Designing a minibinder for a leucine-binding protein domain

A phenylalanine on a loop, flanked by a proline and a serine, is the landmark of this site on a leucine-binding protein domain-containing protein. Beside the loop, helices present a mix of nonpolar, polar and charged side chains.

The target sequence: MNTVQHVLDVDPSLESEMLTLIALMKQNKPAIHDIVIGCSRHEAYIHTAYQFKALWEAYGGPFSDGGQVLAVVDWNEHSKSFNKYIRRIERHNPDAFVALGSTEGFEQIMRRLHRITDIKAHRTYVMSTLASQSMINSGGMFIFEGMQGVTPFGHNFVVESGMLQVK

The starting minibinder, 78 residues long: SPKSKIFLEYEKKMAPFQAKTDKYGKAGDKEKLKELYAEAIEYYKDFNKNDLDKISREEKNLAGNLFLSVLISIVQSL

Nothing here is measured in a lab: structures and outcomes alike are computed predictions. Each mutant is built on the current lead, initially the starting design, and compared with it. Mutations are always in the binder, which meets the target mainly through its second and third helices.

What does p.Gly64Asn do in helix 3, where the glycine only grazes target Ser64?

Result: Predicted binding is much weaker, and no reliable bound structure emerges. Glycine probably lets the helix approach the target loop more closely than asparagine allows.

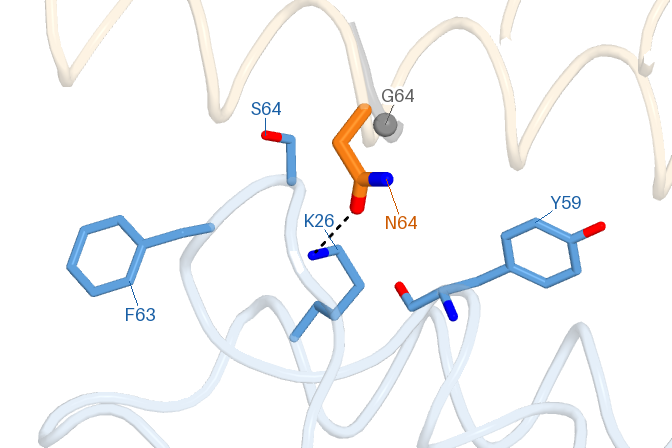
The p.Gly64Asn site with target Lys26, Tyr59, Phe63 and Ser64; close-ups show the old side chain in gray, the new in orange and target residues in blue. These views use one predicted model apiece and draw its polar contacts as dashes; the text counts only contacts that most of the models share.

Binder Ile72, also in helix 3, rests against target Leu19. How does p.Ile72Asn fare?

Result: The mutant is predicted to bind far worse, and its placement is uncertain. Asparagine is similar in size but polar, so it likely forfeits a snug hydrophobic fit with the leucine.

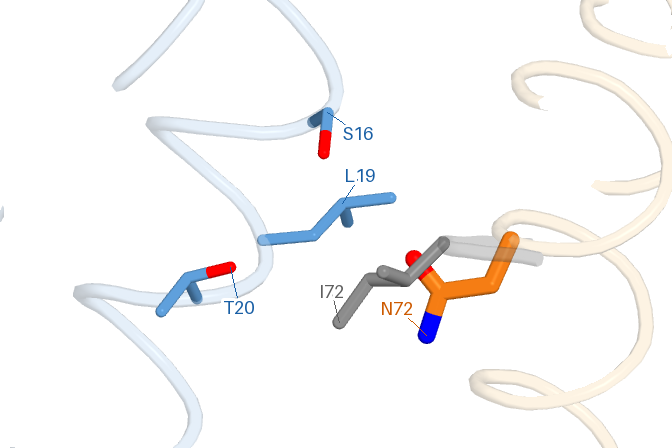
The p.Ile72Asn site beside target Ser16, Leu19 and Thr20.

What about p.Ile72His/p.Leu78Thr, which replaces both that isoleucine and the binder's terminal leucine, a partner of target Pro12?

Result: Predicted binding drops sharply, leaving no dependable complex to inspect. Both mutations make a nonpolar contact more polar, but their effects cannot be separated.

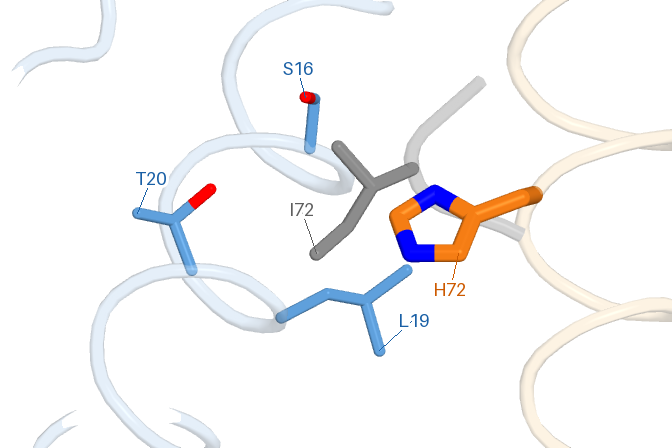
The p.Ile72His mutation with target Ser16, Leu19 and Thr20.

Near the end of helix 3, binder Val75 nestles among target Pro12, Glu15 and Ser16. What follows from p.Val75Lys?

Result: Binding is predicted to be much weaker, with no convincing docked arrangement. Despite the nearby glutamate, the space seems to suit a short nonpolar side chain more than a long charged one.

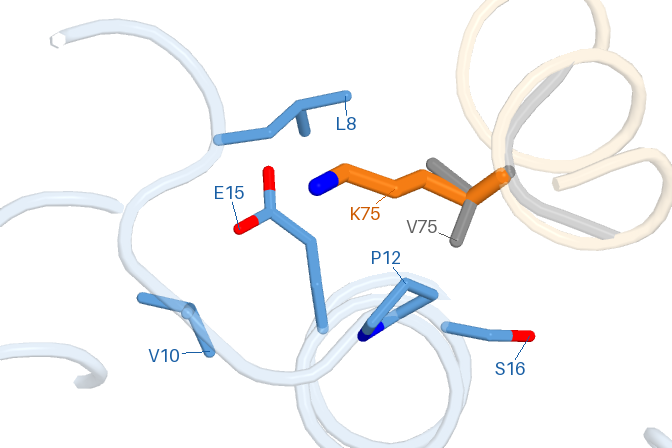
The p.Val75Lys mutant laid onto the earlier design's pose, with target Leu8, Val10, Pro12, Glu15 and Ser16.

Binder Lys60 in helix 3 lies against the landmark, target Phe63. What happens with p.Lys60Phe?

Result: This mutant is predicted to bind far worse and cannot be placed with confidence. Lysine's flexible carbon chain may settle against the target's ring where a second, rigid ring cannot.

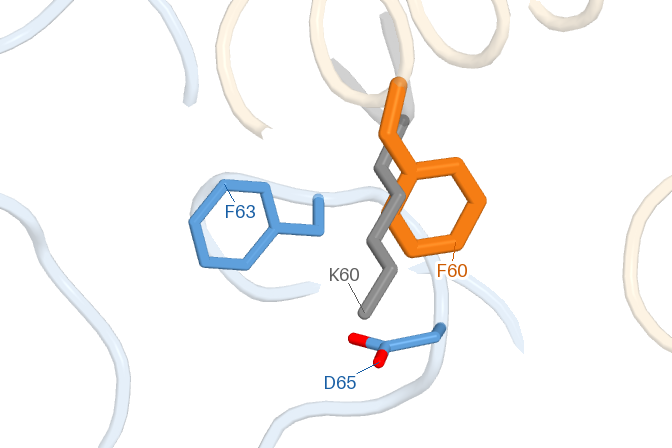
The p.Lys60Phe site with target Phe63 and Asp65.

In helix 2, binder Tyr37 touches target Val7 and Leu8 and hydrogen-bonds to Glu15. How does p.Tyr37Leu compare?

Result: Predicted binding is weaker. Leucine keeps the nonpolar contacts but loses the hydrogen bond, the likely cost. Elsewhere, binder Lys34 leaves target Leu8, while binder Leu68 and Leu71 reach target Ser64 and Tyr59, respectively.

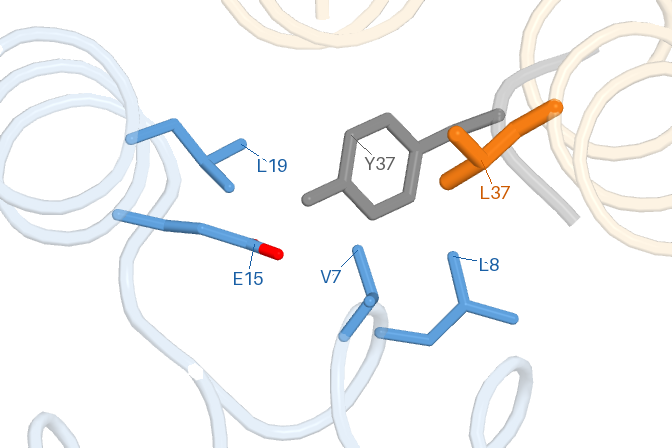
The p.Tyr37Leu site with target Val7, Leu8, Glu15 and Leu19.

What does p.Ile72Tyr do, putting an aromatic ring where isoleucine meets target Leu19?

Result: Much weaker binding is predicted, without a trustworthy structure. The position may depend on isoleucine's compact shape as well as its hydrophobicity.

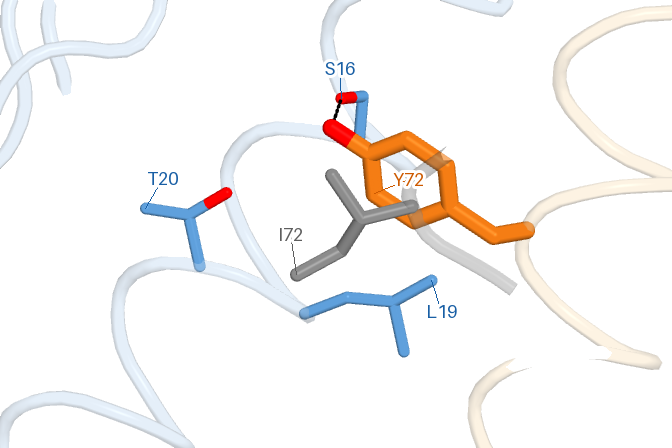
The p.Ile72Tyr site beside target Ser16, Leu19 and Thr20.

Binder Tyr44 in helix 2 makes only glancing contact with target Ser64. What comes of p.Tyr44Lys?

Result: Predicted binding is much stronger, and this mutant replaces the starting design as the current lead. The lysine hydrogen-bonds to the backbone of target Phe63, while binder Leu68 picks up target Ile22 and binder Leu71 picks up target Tyr59. A slender, flexible donor plausibly reaches a backbone carbonyl that tyrosine cannot, anchoring the helix to the loop.

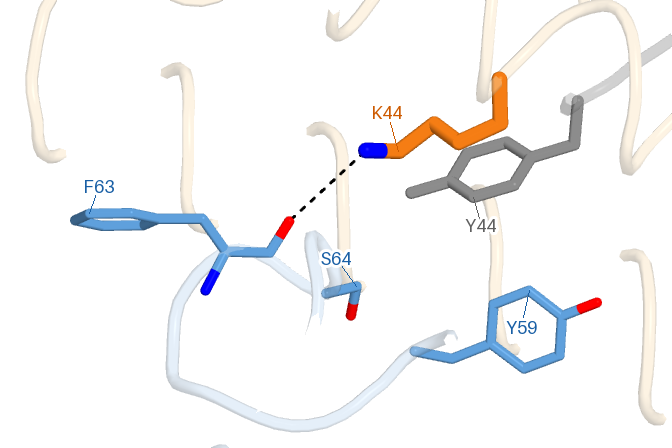
The p.Tyr44Lys site with target Tyr59, Phe63 and Ser64.

Binder Asn61 in helix 3 hydrogen-bonds to the backbone of target Pro62, and through its own backbone to target Lys26. How does p.Asn61Leu fare?

Result: It is predicted to bind worse. Leucine keeps the Lys26 bond and leans on target Pro62 and Phe63, but the Pro62 hydrogen bond disappears. Binder Asn48 gains contact with target Asp65, and binder Leu68 loses target Ile22. Extra packing apparently does not replace a polar interaction here.

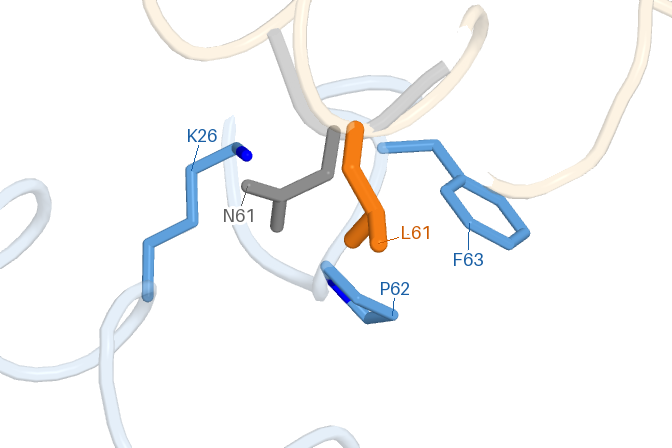
The p.Asn61Leu site with target Lys26, Pro62 and Phe63.

Binder Ile41 in helix 2 contacts target Val4 and Tyr59, while binder Gln76 in helix 3 hydrogen-bonds to target Ser16. What does p.Ile41Trp/p.Gln76Thr do?

Result: The pair is predicted to bind far worse, with no well-defined complex. Tryptophan may be too bulky, threonine too short, or both.

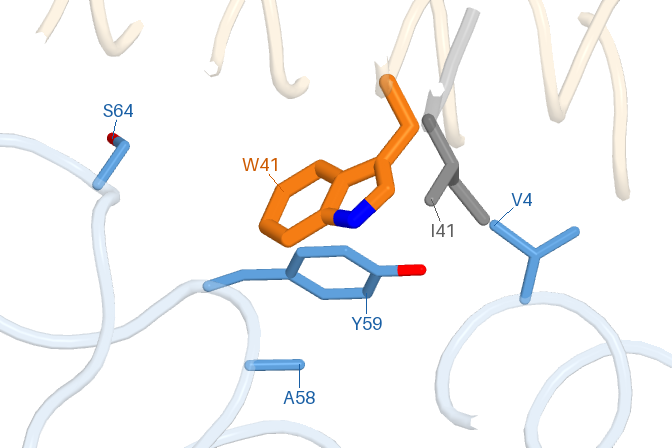
The p.Ile41Trp mutation with target Val4, Ala58, Tyr59 and Ser64.

In the current lead, Tyr37 still hydrogen-bonds to target Glu15. What about p.Tyr37Lys?

Result: Stronger binding is predicted, so Lys37 joins Lys44 in the current lead. The hydrogen bond becomes a salt bridge. Taken with the leucine mutant, this suggests that engaging the glutamate matters more here than nonpolar packing.

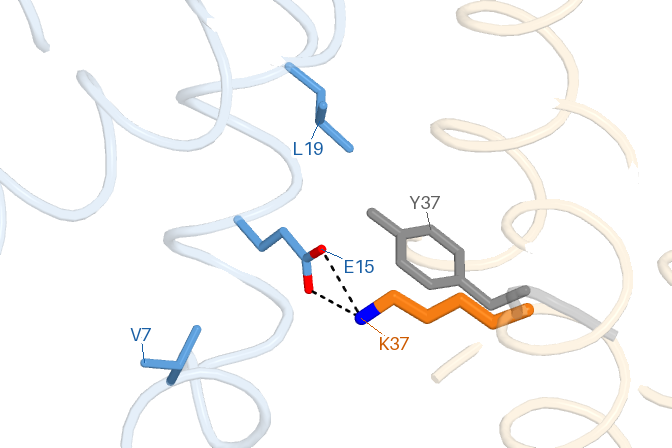
The p.Tyr37Lys site with target Val7, Glu15 and Leu19.

How does p.Lys37Arg compare, swapping the partner of target Glu15 for another basic residue?

Result: Predicted binding is essentially unchanged, and the current lead keeps lysine. Arginine preserves the salt bridge, and binder Asn48 comes against target Asp65. Positive charge seems to count for more than the group carrying it.

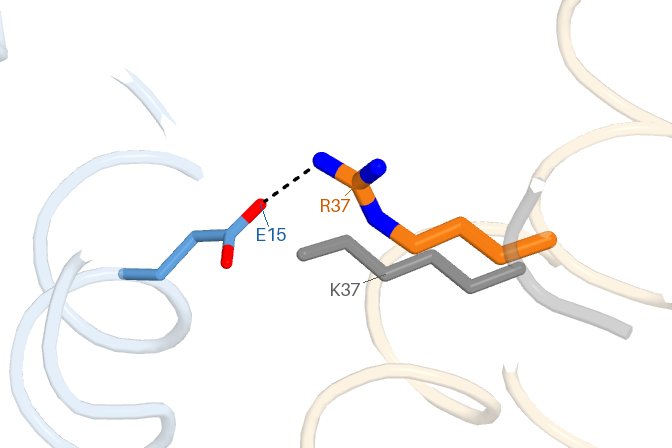
The p.Lys37Arg site facing target Glu15.

In helix 3, binder Arg57 lies against target Phe63, and binder Asn61 bonds to the backbone of target Pro62. What happens with p.Arg57Lys/p.Asn61Glu?

Result: The double mutant is predicted to bind better and becomes the current lead. Lys57 keeps the Phe63 contact. Glu61 forms a salt bridge with target Lys29, touches Phe63 and bonds through its backbone to target Lys26, while binder Asn48 meets target Asp65. The new charge pair is a plausible cause, though neither mutation is tested alone.

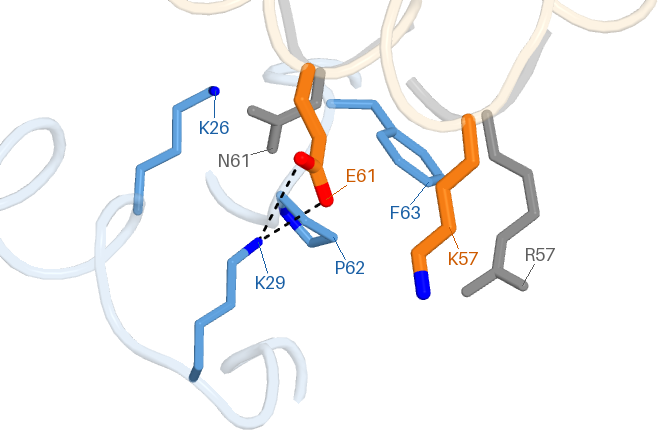
The p.Arg57Lys/p.Asn61Glu sites with target Lys26, Lys29, Pro62 and Phe63.

Midway along helix 3, binder Leu68 sits on target Ala23. What follows from p.Leu68Phe?

Result: Predicted binding weakens. The ring spreads across target Leu19, Ile22, Ala23, Lys26, Tyr59 and Ser64, but binder Glu61 loses its backbone bond to target Lys26. The added bulk may wedge the partners apart, so touching more residues need not mean fitting better.

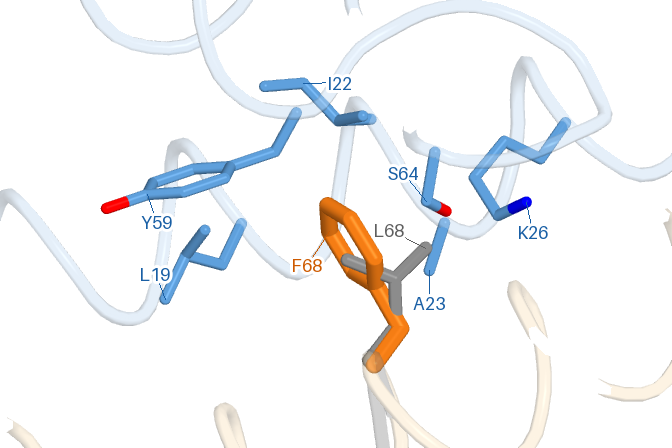
The p.Leu68Phe site among target Leu19, Ile22, Ala23, Lys26, Tyr59 and Ser64.

Binder Ile72 still rests on target Leu19. What does p.Ile72Trp do?

Result: The mutant is predicted to bind much worse. Tryptophan touches target Ser16 and Leu19, and the binder shifts. Its Ile41 moves from target Tyr59 to Leu55, its Lys44 trades the backbone of target Phe63 for that of Ala58, and its Glu61 loses the bond to target Lys26. As with the other replacements here, the likely problem is losing a compact, nonpolar fit.

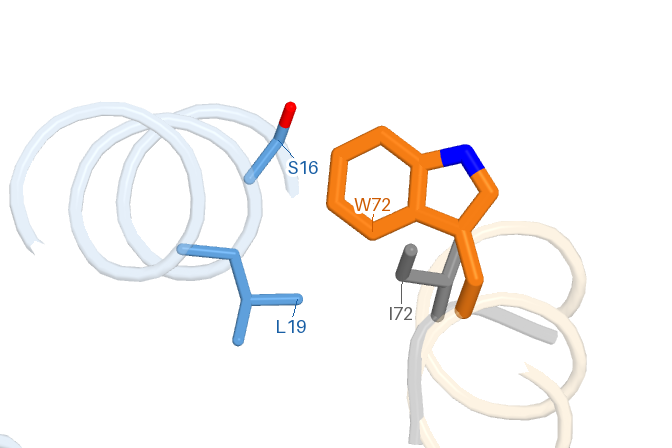
The p.Ile72Trp site with target Ser16 and Leu19, the old binder laid onto the new pose.

Binder Leu52 in helix 2 touches target Asp65. How does p.Leu52Met fare?

Result: Predicted binding stays about level, so leucine remains. Methionine reaches target Phe63 as well as Asp65, and binder Leu68 gains target Ser64. The contacts do not explain why these additions bring no benefit.

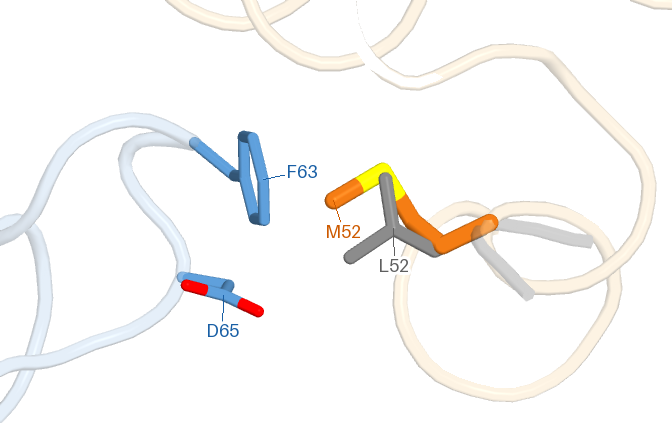
The p.Leu52Met site with target Phe63 and Asp65.

The best design of the series carries p.Tyr37Lys/p.Tyr44Lys/p.Arg57Lys/p.Asn61Glu. It is predicted to bind far better than the start, with a confidently modelled interface.

Its sequence: SPKSKIFLEYEKKMAPFQAKTDKYGKAGDKEKLKELKAEAIEYKKDFNKNDLDKISKEEKELAGNLFLSVLISIVQSL

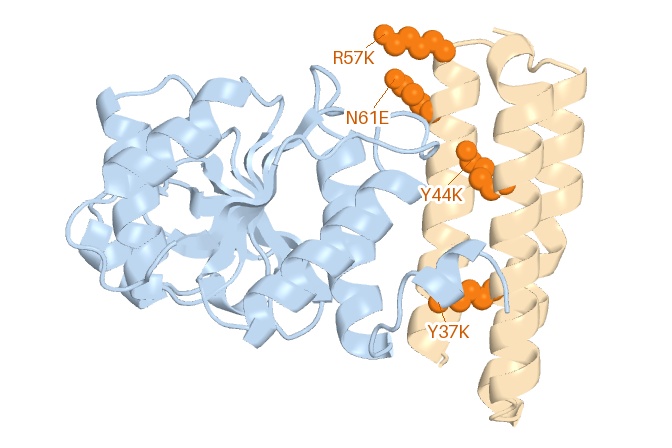
The final complex, with the target in pale blue, the binder in pale orange and side chains that differ from the start as orange spheres.

For this target, the predictions favor a stripe of closely fitting hydrophobic residues along helix 3. Binder Phe67 and Leu71 cover target Tyr59, Leu71 and Ile72 meet target Leu19, Leu68 sits on target Ala23, and Val75 and the terminal Leu78 contact target Pro12. At the target loop, they favor tiny Gly64 in the binder, whose backbone bonds to target Ser64, and flexible Lys57 and Lys60 against target Phe63. Binder Asn48 and Leu52 border target Asp65.

Around that core, the predictions favor matched polar partners: lysine or arginine at binder position 37 for target Glu15, lysine at 44 for the backbone of target Phe63, and probably glutamate at 61 for target Lys29. Binder Asn65 and Gln76 add hydrogen bonds to target Lys26 and Ser16, respectively. The binder changes to avoid, on these predictions, are aromatic rings at 60, 68 and 72, polar or charged side chains at 72 and 75, added bulk at 64, and leucine in place of the polar contacts at 37 and 61.